# Designing a nanobody against a MarR family regulator

The target is a MarR family transcriptional regulator from Enterobacteriaceae.

Target sequence: MDINKQQLQVLRRIANGEQVFQEKDGFRWSEDAGGQVCTAPVKKLVEMNLVRIAKVKGGTILRCAVTQEGSNYLKNK

Starting nanobody: QVQLQESGGGLVQPGGSLRLSCAASGGTIRNYEMSWVRQAPGEGREWVSSISGGGRFTFYADSVKGRFTIARDNVKNTLYLLMDSLKSDDTAVYYCAKLQVEIEEVTFSHWGQGTQVTVSS

Backbone model:
Amino acid sequence: MDINKQQLQVLRRIANGEQVFQEKDGFRWSEDAGGQVCTAPVKKLVEMNLVRIAKVKGGTILRCAVTQEGSNYLKNK
Amino acid sequence: QVQLQESGGGLVQPGGSLRLSCAASGGTIRNYEMSWVRQAPGEGREWVSSISGGGRFTFYADSVKGRFTIARDNVKNTLYLLMDSLKSDDTAVYYCAKLQVEIEEVTFSHWGQGTQVTVSS
């Protein structure tokens, strides 16, 4: 379905390469992207399969990545 | 475009230490997560360690945890890997690489040419 304006902005920022770190209780922008908590919009984007939590191959670190569906969503907006 | 150049490899005895450097030019690495990745003869590439853009977060593969230390100097635009208690299994070409988030996955873009580390008895 559709996402709201705030969720769309977060999706675009992630698609542009701004990093989101997973924390114990949520999500936060990296220091270079402002460092703000972004838990609610990121959880919604993951729930809608527009963003996923991707693991670095061979490692234990996790990062938010736009899914193919999320990329297609942005191309149609 | 950033270019990456590793140095500091060499021949060392088991139990020995080395410090690898990765100098960046043509662009800053300051805001990017950087990694060390190694490749032993006849094997695939193995992620070793990563460090966040500001240096606040470090990550290590289980095989090197407690023996290796990743560091960066953003003023000098340089990444380091301090290797202690080296074993023969650490013999490999060591590359520095920029961690990149892409569609669906996390990958490595921009690679250096590598530096050989050889641990022999």

All structures and outcomes here are computed predictions, untested by experiment.

## 1. V101W/V106E

Problem: What does V101W/V106E, in the nanobody's CDR3 (numbered sequentially along each chain), do?

Solution: Predicted binding is far weaker, so the starting design remains the parent sequence. V101 rests on target A65, and V106 on target A54, V56 and R63. The mutant has no reliable pose. Added bulk or a charge in this largely nonpolar patch could be responsible.

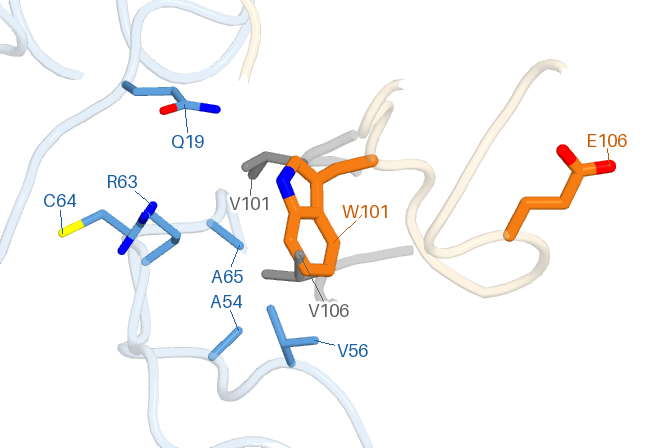
V101W/V106E overlaid on the parent pose, with old side chains gray, new ones orange and target residues, including A54, V56 and A65, blue. Each close-up shows one of several predicted models, with close polar atoms joined by dashes; the text follows the consensus of the predictions, so the two can differ.

## 2. E104A

Problem: How does E104A, in CDR3, fare?

Solution: It is expected to hurt and is dropped. E104 forms a salt bridge with target R52, touches T67, and makes hydrogen bonds involving backbone atoms with target R52, V66 and Q68. The mutant cannot be placed confidently, plausibly because the carboxylate anchors the loop.

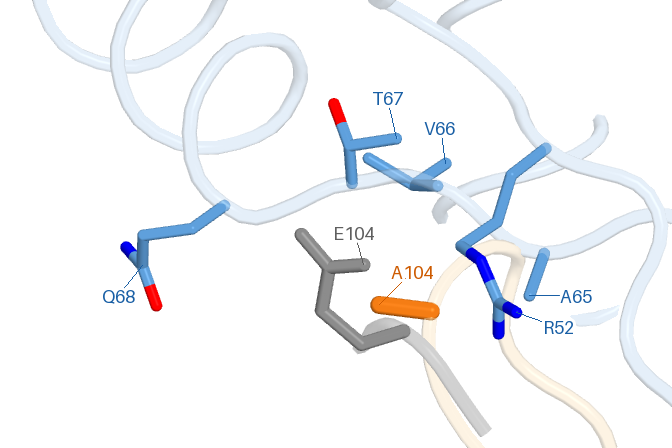
E104A overlaid on the parent pose, near target R52, V66 and Q68.

## 3. L99I/E104W

Problem: What follows from L99I/E104W in CDR3?

Solution: The predicted effect is strongly negative, and the parent sequence stays. Isoleucine reshapes a side chain lying against target V56, while tryptophan removes the charge paired with target R52. No dependable pose emerges. Losing E104 may again matter, though neither change is isolated.

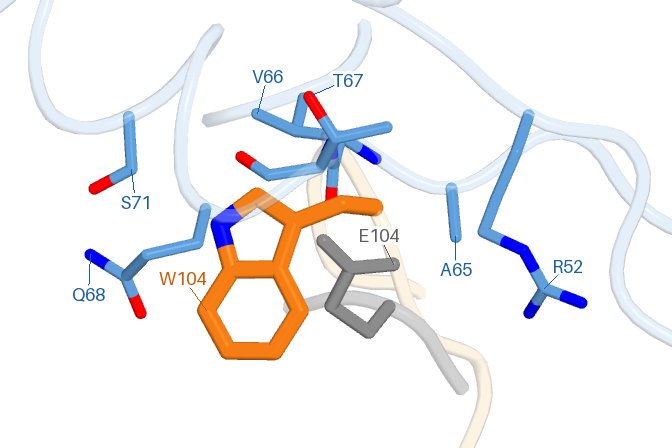
E104W overlaid on the parent pose, near target R52, T67 and Q68.

## 4. G54S/V106I

Problem: What does G54S/V106I, spanning CDR2 and CDR3, do?

Solution: This better predicted binder becomes the parent sequence. I106 keeps valine's contacts and adds target K55 and I61. S54 only grazes target E31 and D32, where glycine had no steady contact. Binder W47 also gains target V56, and binder V101 gains target R63. Fuller hydrophobic packing is a possible explanation, but serine may contribute.

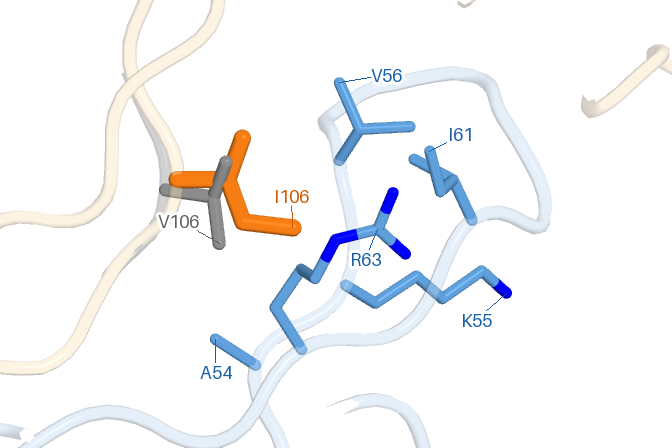
V106I among target A54, K55, V56, I61 and R63.

## 5. E105K

Problem: What comes of E105K, a charge reversal in CDR3?

Solution: Predicted binding is stronger, and K105 is carried forward. Both side chains only brush target A54 and A65, and lysine loses a faint contact with target R52. Elsewhere, binder G53 gains a backbone hydrogen bond to target E31 and binder F57 reaches target S30, while I106 leaves target I61. The local contacts do not explain the gain.

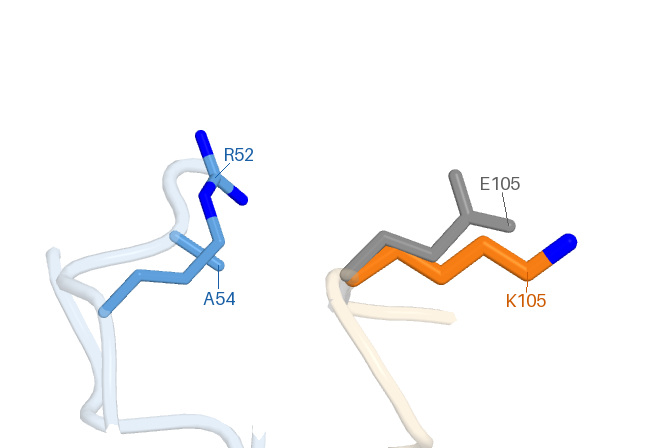
E105K beside target R52 and A54.

## 6. I106W

Problem: How does CDR3 respond to I106W?

Solution: The mutant is a much poorer predicted binder, so I106 stays. Tryptophan abandons target A54, K55 and V56 for G17 and Q19, keeping R63 and hydrogen bonding to the target's C64 backbone. The pose shifts and CDR2 loses contacts, suggesting that the ring is too large for the original site.

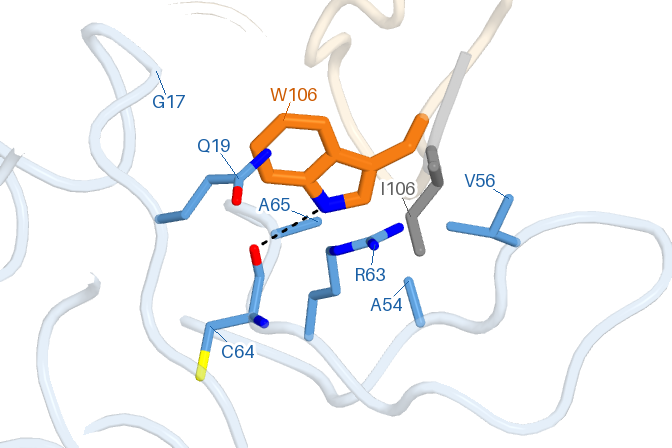
I106W with target G17, Q19, A54, V56, R63 and C64.

## 7. S52T

Problem: What is the effect of S52T in CDR2?

Solution: Predicted binding is essentially unchanged, and S52 is retained. Serine sits against target S30, whereas threonine skims target S30 and E31. The extra methyl group appears to offer little.

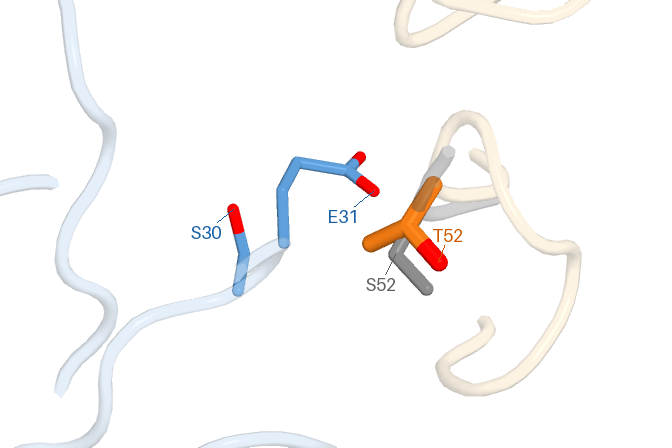
S52T beside target S30 and E31.

## 8. Y32S/S54N/I106L

Problem: How does Y32S/S54N/I106L, with one change per CDR, fare?

Solution: The predicted effect is positive, and all three changes enter the parent sequence. S32 gives up tyrosine's slight contact with target E31. N54 makes hydrogen bonds with that glutamate, involving each residue's backbone, where serine had no steady partner. L106 keeps isoleucine's contacts and adds target I61 and L62. Framework W47 trades contact with target V56 for a backbone hydrogen bond with target G58. Both bonding and packing may help, but no single change can take the credit.

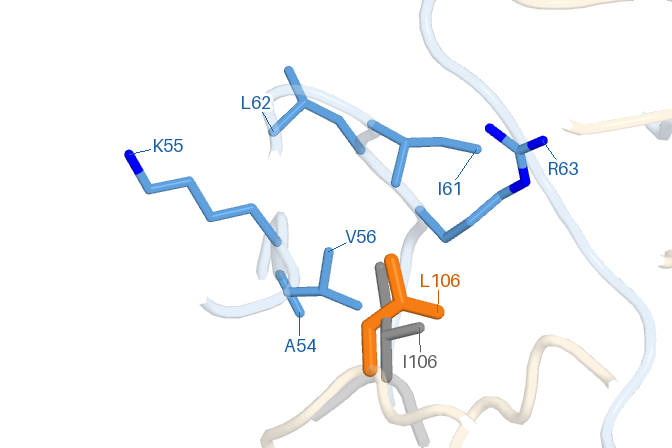
I106L among target A54, V56, I61, L62 and R63.

## 9. E33Q

Problem: What does E33Q, in CDR1, do?

Solution: It is expected to hurt badly and is discarded. E33 touches target Q19 and forms a salt bridge with target R63, despite lying near the target's negative E31. Glutamine is similar in size but neutral, and the mutant has no trustworthy pose. The attraction probably outweighs the repulsion.

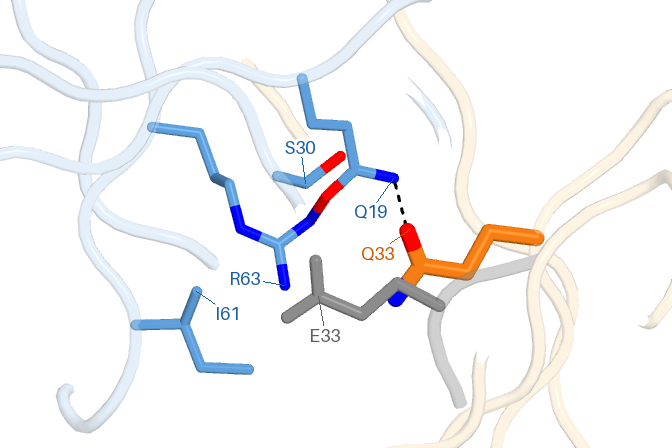
E33Q near target Q19, S30 and R63.

## 10. T107Y

Problem: What happens with T107Y in CDR3?

Solution: Predicted binding is much weaker, so threonine stays. T107 hardly touches target V56, yet with tyrosine the nanobody cannot be placed reliably. So slight a contact does not explain the loss.

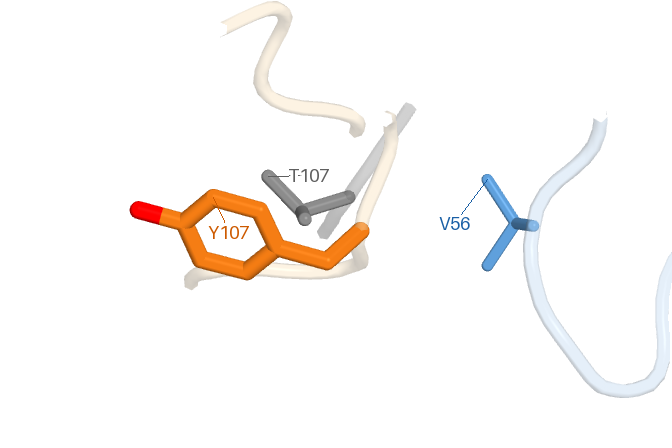
T107Y beside target V56.

## 11. R56E/F59W

Problem: How does R56E/F59W, in CDR2, compare with the parent sequence?

Solution: It is a far poorer predicted binder and is set aside. R56 has no steady partner, while F59 lies against target F21 and R63. The mutant's pose is uncertain. Tryptophan may crowd that site, or the new acid may repel target E31.

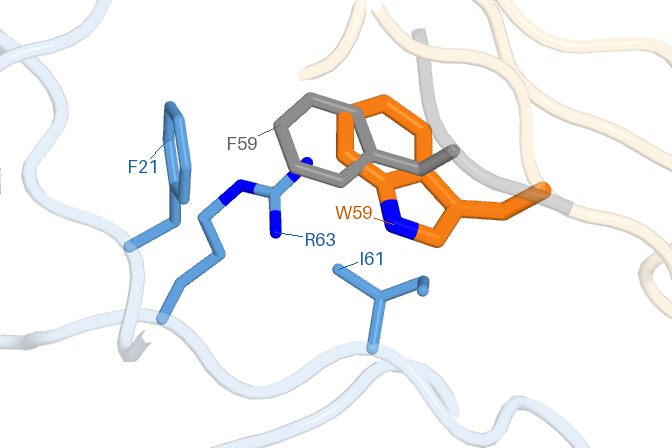
F59W near target F21, I61 and R63.

## 12. N54R

Problem: What does N54R do in CDR2?

Solution: The predicted effect is negative, and N54 remains. Arginine rests on target E31 and keeps the hydrogen bond from its own backbone, but loses the one to the target's backbone. Binder S52 and R56 gain bonds to target E31 as G53 loses one. The compact amide may fit this target loop better.

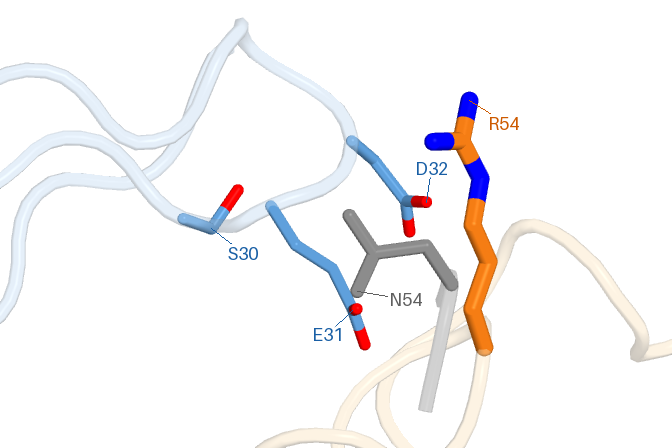
N54R beside target S30, E31 and D32.

## 13. E33H/F59N

Problem: What results from E33H/F59N, across CDR1 and CDR2?

Solution: Predicted binding is far weaker, and neither change is kept. Histidine removes the acid paired with target R63, and asparagine removes the ring lying on target F21 and R63. No convincing pose remains, perhaps because that arginine loses both partners.

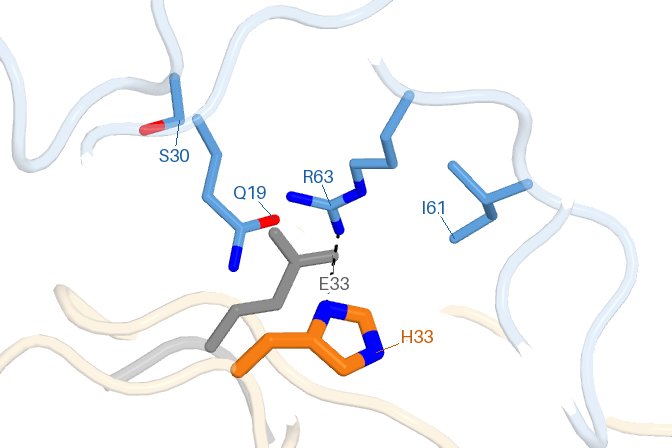
E33H near target Q19, I61 and R63.

## 14. N54R/L99V

Problem: How does N54R/L99V, across CDR2 and CDR3, fare?

Solution: The pair is expected to hurt greatly and is dropped. R54 gains a salt bridge with target D32 but loses asparagine's hydrogen bonds to target E31. L99 contacts target I61 and R63 and bonds through its backbone to target Q19; V99 touches only target V56. The loss exceeds that of N54R alone, suggesting that the shorter side chain adds a cost.

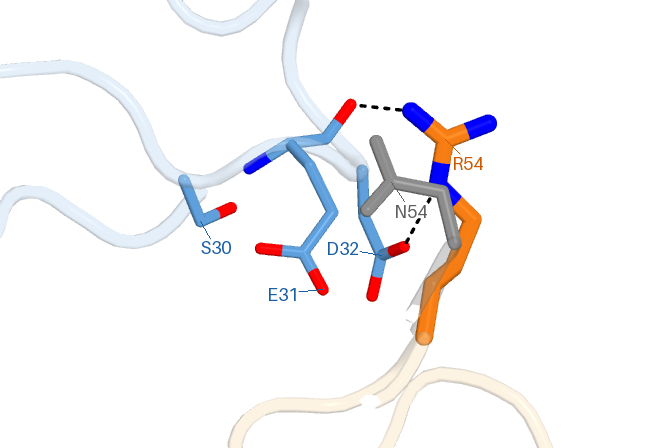
N54R with target S30, E31 and D32.

## 15. E33D/R56I

Problem: What is the effect of E33D/R56I, in CDR1 and CDR2?

Solution: The predicted effect is sharply negative, so the parent sequence stands. D33 keeps the salt bridge with target R63 and adds a hydrogen bond to target S30, while I56 grazes target G34. However, binder N54 loses its bond to the target's E31 backbone, and binder F57 leaves target S30. Either change might displace CDR2, and keeping the charge is apparently not enough.

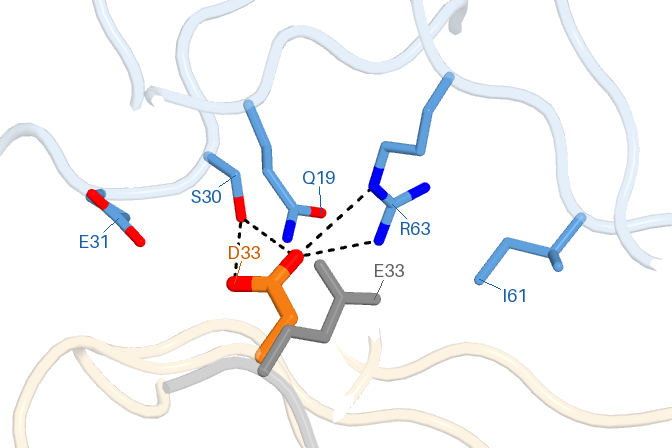
E33D among target Q19, S30, E31 and R63.

## 16. F57L

Problem: What follows from F57L in CDR2?

Solution: This is a much poorer predicted binder, and F57 stays. Phenylalanine spans target F21, S30 and G35, but leucine reaches only F21. Binder S52 and G53 also lose contacts, although N54 gains a bond to target D32. The broad, flat ring probably helps seat the loop.

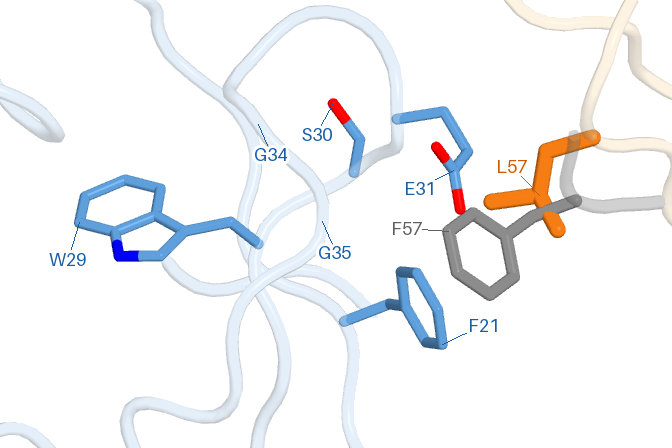
F57L near target F21, S30 and G35.

## 17. N54G/I103P

Problem: What does N54G/I103P, in CDR2 and CDR3, do?

Solution: Predicted binding is far weaker, and both changes are rejected. Glycine removes the amide beside target E31, and proline replaces a side chain touching target S71. No reliable pose is found. Since the starting design tolerates G54, proline's backbone constraint next to binder E104 is a suspect, though unproven.

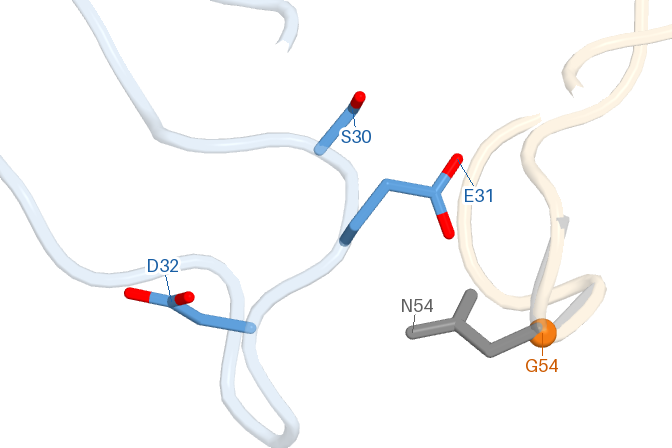
N54G overlaid on the parent pose, near target S30, E31 and D32.

## 18. N31K/F57M/F59Y

Problem: How does N31K/F57M/F59Y, in CDR1 and CDR2, fare?

Solution: It is expected to hurt severely and is not kept. K31 merely brushes target D32, where asparagine had no steady contact. M57 loses all of phenylalanine's contacts, and Y59 moves from target F21 and R63 to I61. A new salt bridge between binder R56 and target E31 does not compensate. Lost aromatic packing is a plausible cause, consistent with F57L.

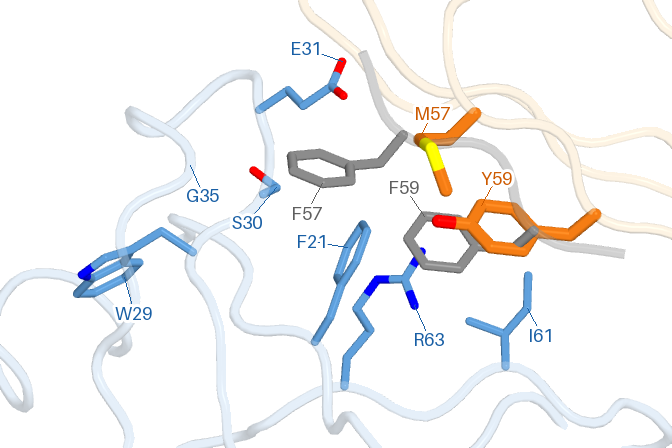
F57M/F59Y among target F21, S30, G35, I61 and R63.

## What this target wants

The best design carries Y32S/G54N/E105K/V106L. Its predicted binding is far stronger than the starting design's, and its modelled interface is moderately confident.

Final nanobody: QVQLQESGGGLVQPGGSLRLSCAASGGTIRNSEMSWVRQAPGEGREWVSSISGNGRFTFYADSVKGRFTIARDNVKNTLYLLMDSLKSDDTAVYYCAKLQVEIEKLTFSHWGQGTQVTVSS

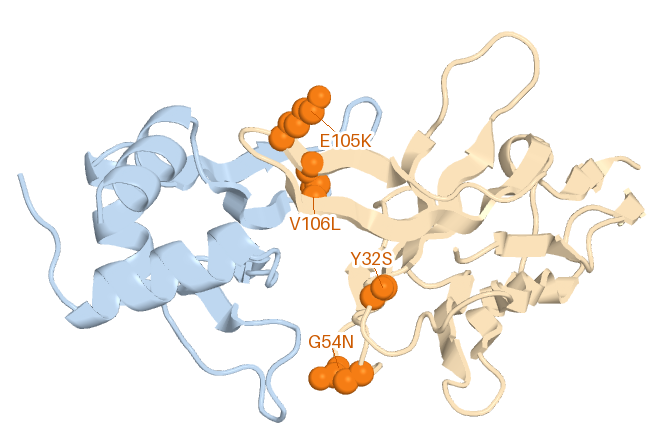
The final complex, with the target pale blue, the binder pale orange and side chains that differ from the start as orange spheres.

The predictions favor glutamates at binder positions 33 and 104, paired with target R63 and R52. They favor phenylalanine at 57 and, less certainly, at 59, both against target F21. Position 106 suits a medium aliphatic side chain beside target A54, V56 and I61, supported by leucine at 99. Asparagine at 54 suits the target's E31 loop, and lysine is preferred to glutamate at 105 for unclear reasons.

The predictions argue against neutralizing either anchoring glutamate, removing the ring at 57, or introducing arginine at 54, tryptophan at 106 or tyrosine at 107.